# Substitutions in a minibinder against a DUF917 domain-containing protein

The target was a DUF917 domain-containing protein, or possibly one domain of it: MRIDTGLLPAFARGCAVLGSGGGGPVAIGRAAARQALEDHGPVEVVSPTELDPSLLVMPVGTAGSSAVMSERVGGTEEPVHLRDKIEELFGAPVGAVMASEIGGTNGCLAVAWAARLGLPLVDADGMSRAFPGMDQTVMQLRGVSPTPAVMCDERGRTVVIDHVTGRWLERFVRASLEAFGGQVATSEYVLRGHQVASCTALGSVTRAVRLGERLPEPIVTGKIAEAGGSVLVEGLGPDEGRLVRVEAGSEFLAVIEDGAPVAAVPDVIALLDTRTREVVQTEQVRYGLRVAVLTVPCDPVWHTPEGLRLAGPAAFGLTGLTALAAPGGLTGGSGTGGPGGPGGLGGPAGAAGAAGPLADRREVAP

The starting minibinder was: MELNKLIGKKLSFKEAKEELMKYARKNYPKKIAEGAEKYLDRVKIFFSDDDDEILDRDKIFTLVGQFKRVLEVLQELAKEQ

The predicted pose of the binder on its target:
Amino acid sequence: MRIDTGLLPAFARGCAVLGSGGGGPVAIGRAAARQALEDHGPVEVVSPTELDPSLLVMPVGTAGSSAVMSERVGGTEEPVHLRDKIEELFGAPVGAVMASEIGGTNGCLAVAWAARLGLPLVDADGMSRAFPGMDQTVMQLRGVSPTPAVMCDERGRTVVIDHVTGRWLERFVRASLEAFGGQVATSEYVLRGHQVASCTALGSVTRAVRLGERLPEPIVTGKIAEAGGSVLVEGLGPDEGRLVRVEAGSEFLAVIEDGAPVAAVPDVIALLDTRTREVVQTEQVRYGLRVAVLTVPCDPVWHTPEGLRLAGPAAFGLTGLTALAAPGGLTGGSGTGGPGGPGGLGGPAGAAGAAGPLADRREVAP
Amino acid sequence: MELNKLIGKKLSFKEAKEELMKYARKNYPKKIAEGAEKYLDRVKIFFSDDDDEILDRDKIFTLVGQFKRVLEVLQELAKEQ
């Protein structure tokens, strides 16, 4: 497939859904992608089977806060500086671009940067959604080295990080953000073409487009009756009489109905404003907002024991929910311990303690 | 390896699901096959709008890869019980 300015709105909407209430404001990445597509033409989207097995695949994205992203004028040259340094470090050409995370604004930036470089975009990503941690990647689970990793700005000021774990990579990126003015372009977990099929989330670009064209049936459609720590949704119309709790941190983490979880991270949970048809971010949740609550399956790799340890409910402080993370709802065990409140999640303020404040989200706040 | 034979074929989602489910029912316990089928039903909207639409090669590749991963997950969960 090709991404052009005509397909971009659907793609961007799918990226926003896959942000799971985080991933930064998609409008910024959409605007950058539109400009790049106008300047450089459509982006070819390629499957892992079309990649030269020896050429580099460069994962790309930004790190920093959504507040800085909204106020800072972006450049067009960050991908050039990333590519040039990555080719120097690895001694091979970059043959394709991949989104580090498809969720939120970074999915659209991958399109913009593929267009700027005149390179194909891989129909894959690092996460199948947005996650706040840089090491919450399929590449990490599959043993791909996070380093050498590159950070740069629009002027080509560059930091190379090498010989560290994904956890240490994130620490160094966070320590460097102030020097970059609170936002920086990054490439980490660099791949060769032969690694993509086994080491990434598959079909991510196609999936984002399809989501933007057609959303799944909502779990509930209603209005927000409480906001703050957790979100309470009162069903309306066909859903009148239903009451659903959405646990949130920097992203939406779980959907609870009748004391039982009906969806949980690592599966995607999204809120859609039914009046504007825009995807709602966690910081936009407010009393009286009319919403549809959606869930979307993540890449199945996140439901492995290793995947759940890295990005499951317990990794976000929701220890009573691990049994629901299975694809297709097949877990036979209860898995719940004597937790406080419905679904063991605690009060509104404490429900998402592991996720941290909004400024800690990877796509906006490493 | 057997599922990779589907990637070169011209299949609708319905036909691909039939072949994937034949494989799962032959090689896995009933509960695992049932969970894998529920997964396919949840992801259908990402592959086609129409039961008769022929999937391109890239969609078949993605579908086969995701299905193998879901079988892996369900098998691992069954071991932990």
């Amino acid at each position: 497939m090709r991404i052009d300015t005509g397909l971009l709105p659907a793609f961007a909407r799918g990226c926003a859904v896959l942000g799971s209430g985080g991933g930064g404001p998609v409008a910024i990445g959409r605007a950058a992608a539109r400009q790049a597509l106008e300047d450089h033409g459509p982006v070819e989207v390629v499957s892992p089977t079309e990649l030269d097995p020896s050429l580099l695949v460069m994962p790309v994205g930004t790190a920093g806060s959504s507040a800085v992203m909204s106020e800072r004028v972006g450049g067009t040259e960050e991908p050039v500086h990333l590519r040039d340094k990555i080719e120097e470090l690895f001694g091979a050409p970059v043959g394709a671009v991949m989104a580090s995370e498809i969720g939120g604004t970074n999915g659209c930036l991958a399109v913009a940067w593929a267009a700027r470089l005149g390179l194909p975009l891989v129909d894959a990503d690092g996460m199948s959604r947005a996650f706040p941690g840089m090491d919450q990647t399929v590449m990490q689970l599959r043993g791909v080295s996070p380093t050498p990793a590159v950070m740069c700005d629009e002027r080509g000021r560059t930091v190379v990080i090498d010989h560290v774990t994904g956890r240490w990579l994130e620490r160094f990126v966070r320590a460097s953000l102030e020097a970059f003015g609170g936002q920086v372009a990054t490439s980490e977990y660099v791949l060769r073409g032969h690694q993509v099929a086994s080491c990434t989330a598959l079909g991510s670009v196609t999936r984002a487009v399809r989501l933007g064209e057609r959303l799944p049936e909502p779990i509930v459609t209603g209005k927000i009756a409480e906001a703050g720590g957790s979100v309470l949704v009162e069903g309306l119309g066909p859903d009148e009489g239903r009451l659903v709790r959405v646990e949130a941190g920097s992203e939406f983490l779980a959907v609870i109905e009748d004391g039982a979880p009906v969806a949980a991270v690592p599966d995607v949970i999204a809120l859609l404003d039914t009046r504007t048809r825009e995807v709602v971010q966690t910081e936009q949740v407010r009393y009286g907002l009319r919403v549809a609550v959606l869930t979307v399956p993540c890449d199945p790799v996140w439901h492995t024991p290793e995947g759940l340890r890295l990005a499951g409910p317990a990794a976000f402080g929701l220890t009573g929910l691990t049994a629901l993370a299975a694809p297709g709802g097949l877990t036979g065990g209860s898995g719940t311990g004597g937790p406080g409140g419905p679904g063991g999640l605690g009060g509104p303020a404490g429900a998402a303690g592991a996720a941290g404040p909004l400024a800690d989200r990877r796509e906006v706040a490493p | 390896m057997e599922l990779n034979k589907l990637i070169g074929k011209k299949l609708s989602f319905k036909e691909a699901k039939e072949e994937l489910m034949k494989y799962a029912r032959k090689n896995y316990p009933k509960k695992i096959a049932e969970g894998a089928e529920k997964y396919l039903d949840r992801v259908k909207i990402f592959f086609s709008d129409d039961d008769d639409e022929i999937l391109d090669r890239d969609k078949i590749f993605t579908l086969v890869g995701q299905f193998k991963r879901v079988l892996e997950v369900l098998q691992e969960l069954a071991k932990e019980q």

Nothing here was measured in the laboratory; all structures and effects on binding are computational predictions.

## Helix 3 and its neighbours at the interface

The first mutant was p.Ile45Tyr/p.Phe61Asn. Binder Ile45, in helix 3, lay against target Pro216 and hydrogen-bonded through its backbone to target Arg210, while Phe61, in helix 4, rested on target Pro48 and Thr49. The pair was predicted to be severely damaging, so the starting design remained the incumbent, the best design so far. The mutant could not be placed reliably on the target. Tyrosine may have been too bulky, or asparagine too small and polar to replace a phenyl ring.

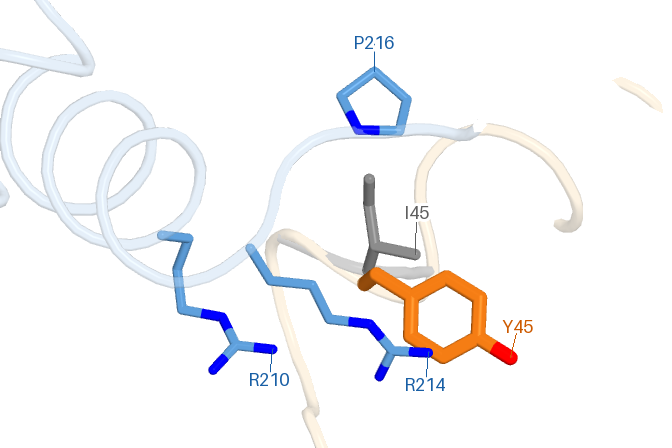
The p.Ile45Tyr substitution laid onto the earlier pose, with the old side chain gray, the new one orange, and target Arg210, Arg214 and Pro216 blue. In every panel, a dashed line is a polar contact in that particular model; a bond that most other predictions lack is treated as absent in the text.

In p.Ile45Lys/p.Ser48Asp, the same isoleucine changed along with binder Ser48, a loop residue that grazed target Arg210. This was expected to reduce affinity greatly. No dependable binding arrangement emerged. Lysine would bring positive charge near target Arg210 and Arg214, a plausible penalty, although the aspartate may also have contributed.

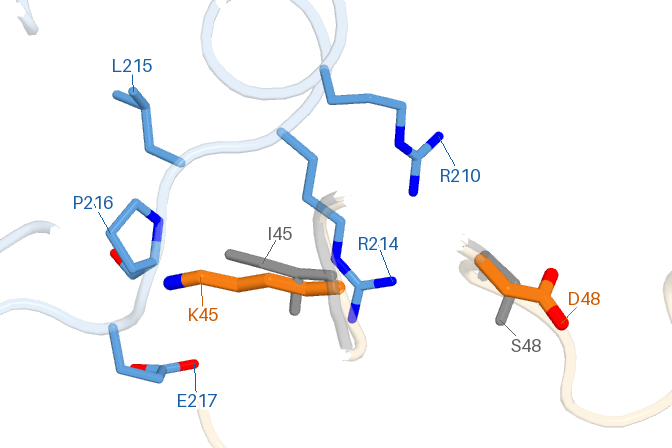
The p.Ile45Lys/p.Ser48Asp mutant laid onto the earlier pose, near target Arg210, Arg214, Pro216 and Glu217.

The mutant p.Ile45Asp/p.Phe61Tyr again replaced the binder residues lying on target Pro216 and Pro48. It was predicted to be highly damaging, and its position on the target was uncertain. Aromatic, positive and negative replacements for Ile45 had now all fared badly. That suggested a preference for a compact nonpolar side chain against the proline, though each had come with a second substitution.

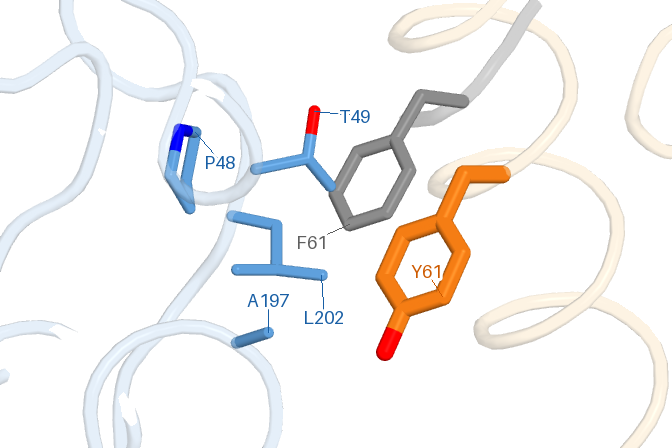
The p.Phe61Tyr substitution with target Pro48, Thr49, Ala197 and Leu202.

Next came p.Gly35Val/p.Phe46Asp, both in helix 3. Gly35 only brushed target Leu330, whereas Phe46 nestled against target Arg207, Leu211 and Val296. A large reduction in affinity was expected. The complex could not be modelled with confidence, but a carboxylate would probably be a poor substitute for a ring covering leucine and valine, since burying a charge strips it of water.

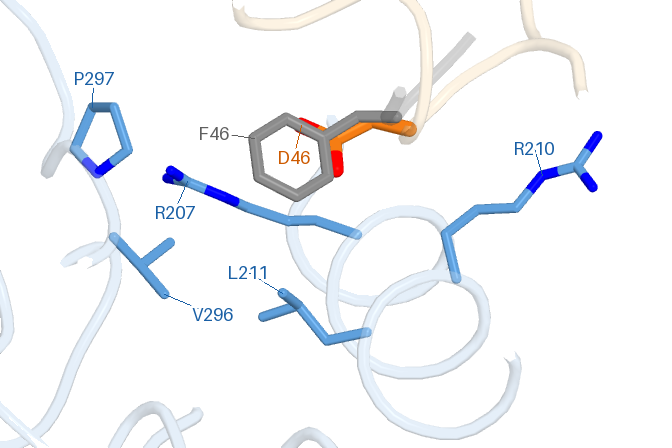
The p.Phe46Asp substitution among target Arg207, Leu211, Val296 and Pro297.

With p.Gly35Glu/p.Phe46Ile, the side chain facing that target patch stayed hydrophobic, and the glycine near target Leu330 became acidic. The combination was predicted to be strongly damaging and gave no trustworthy pose. Isoleucine may have lacked the reach and flat face of phenylalanine. However, both Phe46 mutants also replaced Gly35, where any added side chain might have been costly.

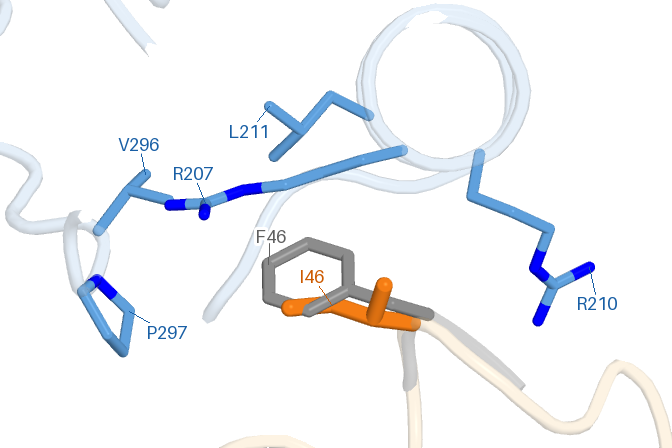
The p.Phe46Ile substitution laid onto the earlier pose, beside target Arg207, Leu211 and Val296.

## Along helix 4

The mutant p.Phe61Met/p.Arg69Ile changed the ring on target Pro48 and Thr49 together with binder Arg69. This arginine formed a salt bridge with target Asp299, hydrogen-bonded to the target backbone at Ala197 and Thr200, and lay along target Leu202 and Pro300, despite the like charge of target Arg142 nearby. The substitutions were expected to reduce affinity. New contacts could not be assigned, but isoleucine can supply neither the charge nor the side-chain hydrogen bonds, which was a likely cost.

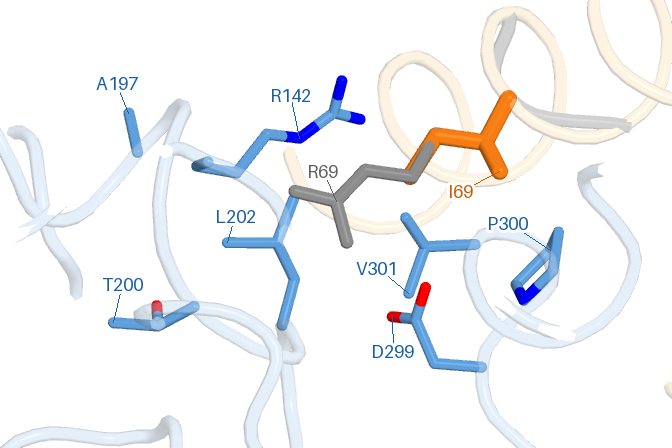
The p.Arg69Ile substitution laid onto the earlier pose, with target Arg142, Ala197, Thr200 and Asp299.

In p.Gly35Phe/p.Val73Trp, large aromatics replaced the glycine near target Leu330 and binder Val73, which sat against target Pro300, His303 and Pro327. This mutant was predicted to be damaging. Its placement was unresolved, so crowding at either position was only a possible explanation.

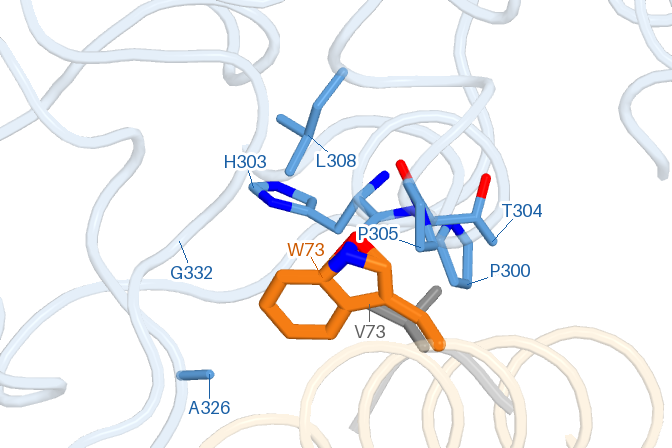
The p.Val73Trp substitution near target Pro300, His303, Thr304 and Pro305.

The mutant p.Lys31Glu/p.Asp58Asn altered two binder charges. Lys31, in helix 3, had no consistent contact with the target. Asp58, in helix 4, touched and hydrogen-bonded to target Ser47 but lay close to the negatively charged target Glu50. The pair was expected to enhance affinity greatly, and it became the incumbent.

Asn58 still leaned on target Ser47 and now hydrogen-bonded to target Asp123, and binder Gln66 gained contact with target Pro300. Asparagine has nearly the shape of aspartate but is neutral and can donate hydrogen bonds, so it probably relieved repulsion in this acidic region. Glu31 found no steady partner on the target, although an indirect contribution could not be excluded.

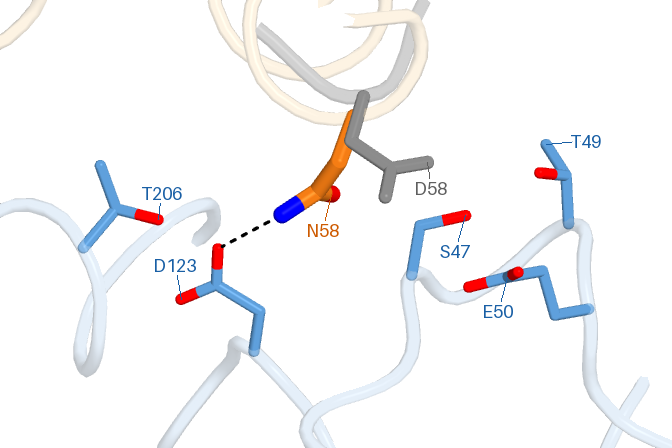
The p.Asp58Asn substitution with target Ser47, Glu50 and Asp123.

On that background, p.Gln66Val/p.Arg69Ala replaced the arginine paired with target Asp299 and also binder Gln66, which hydrogen-bonded to the backbone of target Leu202 and touched target Pro300. It was predicted to be very damaging, with no reliable model of the complex. Neither new side chain can form hydrogen bonds, so target backbone groups were probably left without partners.

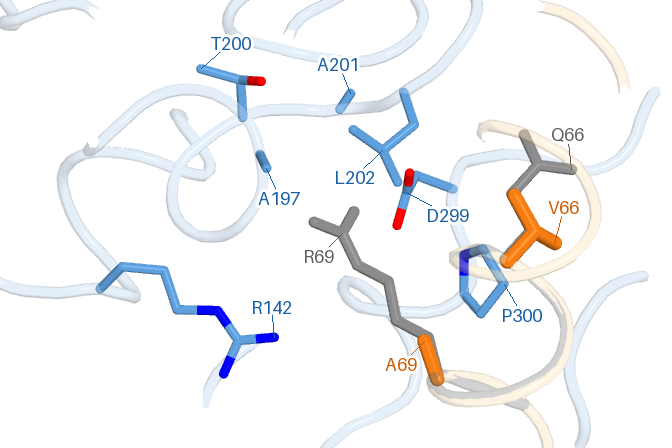
The p.Gln66Val/p.Arg69Ala mutant laid onto the earlier pose, facing target Ala197, Thr200, Leu202, Asp299 and Pro300.

The mutant p.Asn58Asp/p.Arg69Gln restored aspartate in place of the asparagine bonded to target Asp123, and put a neutral amide in place of the arginine at target Asp299. Affinity was expected to fall sharply.

Asp58 regained its hydrogen bond to target Ser47, along with its proximity to target Glu50. Gln69 hydrogen-bonded to target Arg142 and touched target Pro300 and Val301, but lacked the salt bridge and backbone bonds. Binder Phe61 gained contact with target Leu202, while binder Gln66 lost its bond to that residue, and binder Arg42 and Thr62 parted from target Gly328 and Gly203, respectively. Both the renewed repulsion and the thinner polar network may have mattered.

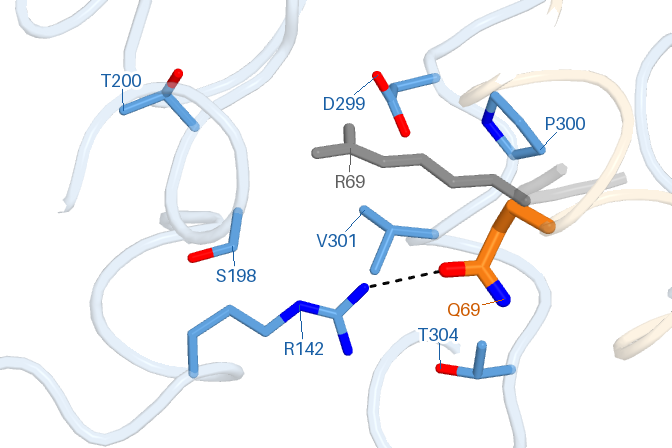
The p.Arg69Gln substitution with target Arg142, Asp299, Pro300 and Val301.

## Around target Pro297 to Pro300, and the periphery

In p.Arg42Thr/p.Arg57Leu, two binder arginines were replaced. Arg42, in helix 3, lay across target Pro297, Gly328 and Leu330 and hydrogen-bonded to that glycine's backbone, while Arg57, in helix 4, scarcely reached target Thr49. The mutant was predicted to be severely damaging and could not be positioned with confidence. Threonine was probably too short to span the same surface, and it also favors helices less, though the leucine's share was unknown.

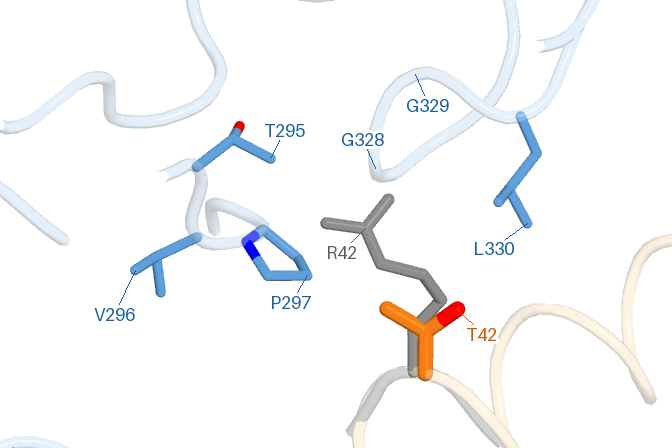
The p.Arg42Thr substitution laid onto the earlier pose, near target Pro297, Gly328 and Leu330.

The mutant p.Arg69Trp/p.Glu80Ile exchanged the partner of target Asp299 and also binder Glu80, which in the incumbent only skimmed target Pro305. It was expected to reduce affinity substantially. No credible pose was obtained. Tryptophan is large, but its rigid, uncharged ring seemed unlikely to reproduce the polar contacts of arginine.

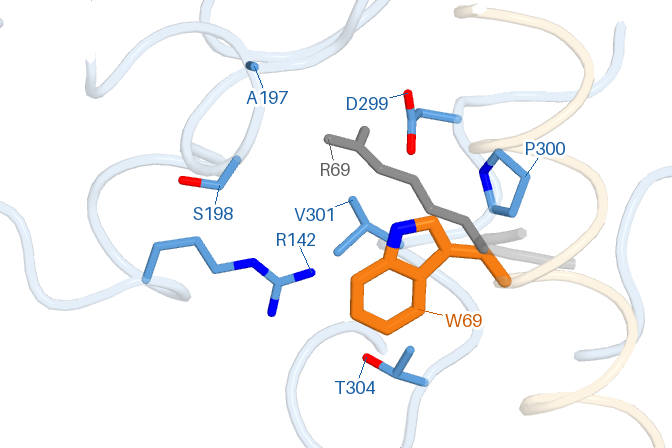
The p.Arg69Trp substitution among target Arg142, Ala197, Asp299 and Pro300.

In p.Asp41Asn/p.Arg69Val, the same arginine changed alongside binder Asp41, which had no lasting target contact. This too was predicted to be highly damaging, and the binding geometry was left undefined. Loss of the arginine's network was the likelier cause, in keeping with the other replacements at that position.

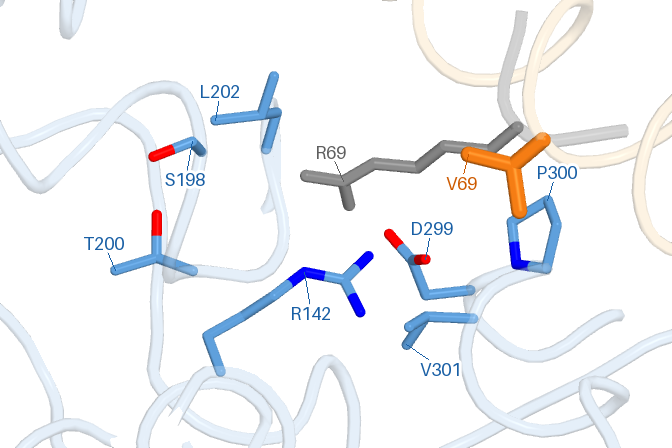
The p.Arg69Val substitution with target Arg142, Thr200, Leu202 and Asp299.

The mutant p.Asn4Asp/p.Phe47Tyr changed binder Asn4, in helix 1 and without steady target contact, and Phe47, in helix 3, which lightly touched target Arg210. It was predicted to be advantageous, and both substitutions passed into the new incumbent. Asp4 made no steady contact either, and Tyr47 remained just at the edge of target Arg210. The contacts did not explain the gain, and neither substitution could be credited alone.

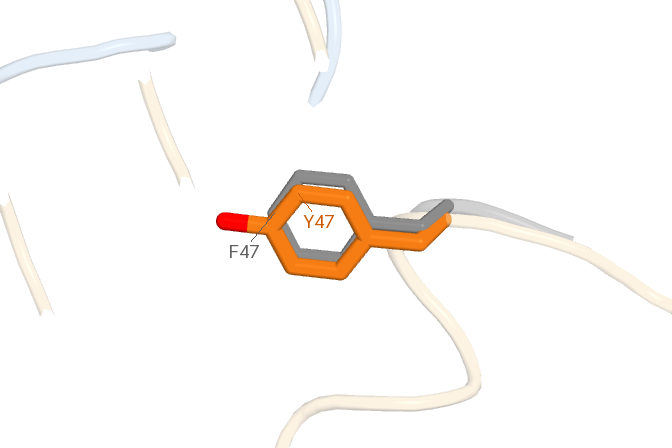
The p.Phe47Tyr substitution, with no target residue close enough to be drawn.

With p.Lys38Phe/p.Val43Trp, helix 3 received two aromatics. Lys38 had no persistent target contact, and Val43 rested on target Pro297. The pair was expected to reduce affinity relative to the new incumbent.

Phe38 reached target Pro327, and Trp43 spread over target Arg207 and Pro297 through Pro300. Binder Tyr39 gained a hydrogen bond to the backbone of target Ala325 but left target Pro300. Binder Thr62 and Arg69 also lost their close packing with target Gly203 and Asp299, respectively. The added bulk may therefore have made its contacts at the expense of neighbours that already fitted well.

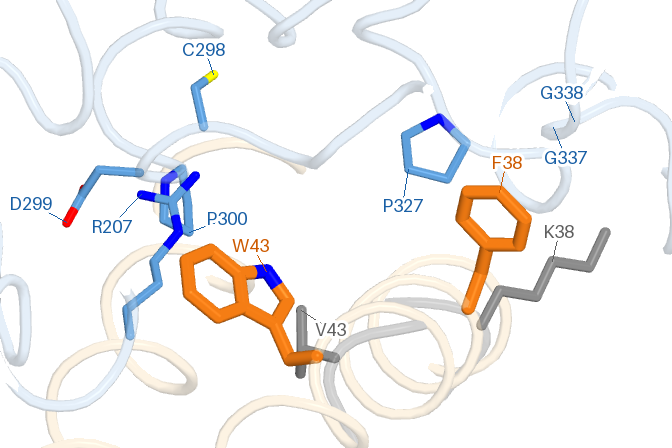
The p.Lys38Phe/p.Val43Trp mutant with target Arg207, Cys298, Asp299, Pro300 and Pro327.

The mutant p.Arg69Leu/p.Glu72Arg removed the arginine at target Asp299 and introduced another a helical turn away, where binder Glu72 had made glancing contact with target Arg142. It was predicted to be strongly damaging. The binder was modelled in a different pose, with Leu69 against target Ala31, Ala32 and Val73 and its backbone hydrogen-bonded to target Gln35. Binder Arg72 also bonded to that glutamine and formed a salt bridge with target Glu38. The relocation suggested that a nearby arginine could not stand in for Arg69.

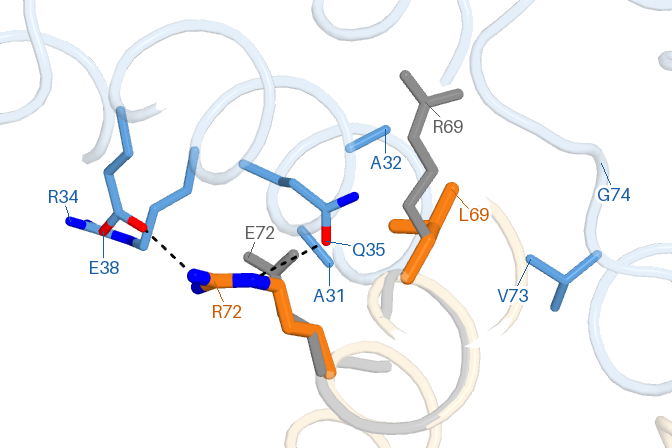
The p.Arg69Leu/p.Glu72Arg mutant with the old binder laid onto the new pose, near target Ala31, Ala32, Gln35, Glu38 and Val73.

## The interface as a whole

The best design overall carried p.Asn4Asp/p.Lys31Glu/p.Phe47Tyr/p.Asp58Asn. Together these were expected to enhance affinity greatly over the starting design, and the interface was modelled with confidence.

Its sequence was: MELDKLIGKKLSFKEAKEELMKYARKNYPKEIAEGAEKYLDRVKIFYSDDDDEILDRNKIFTLVGQFKRVLEVLQELAKEQ

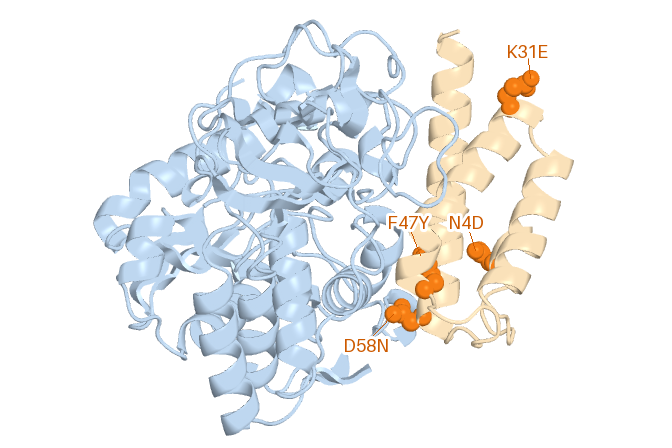
The whole final complex, with the target pale blue, the binder pale orange, and side chains that differ from the start as orange spheres.

The predictions favored a binder that laid helices 3 and 4 over a proline-rich surface using closely fitting, largely nonpolar side chains. In helix 3, these were aromatic Phe46 on target Leu211 and Val296, Ile45 on target Pro216, and small Val43 on target Pro297. In helix 4, Phe61 covered target Pro48, while Val70 and Val73 joined binder Tyr39 around target Pro327.

Among polar binder residues, they favored arginine at 69 to meet target Asp299 and the nearby backbone, glutamine at 66 for the backbone of target Leu202, and a neutral amide at 58 beside target Glu50 and Asp123. The long Arg42 side chain was retained, as was binder Asp49, whose salt bridges to target Arg210 and Arg214 were never probed. Binder Asp4, Glu31 and Tyr47 came with predicted gains but had no clear role at the interface.

Because substitutions always came in pairs, these preferences remained inferences, best supported at Arg69 and Ile45. The predictions favored keeping those residues and Phe46, and avoiding negative charge at binder position 58, added side chains at 35, and bulky aromatics at 43 or 73.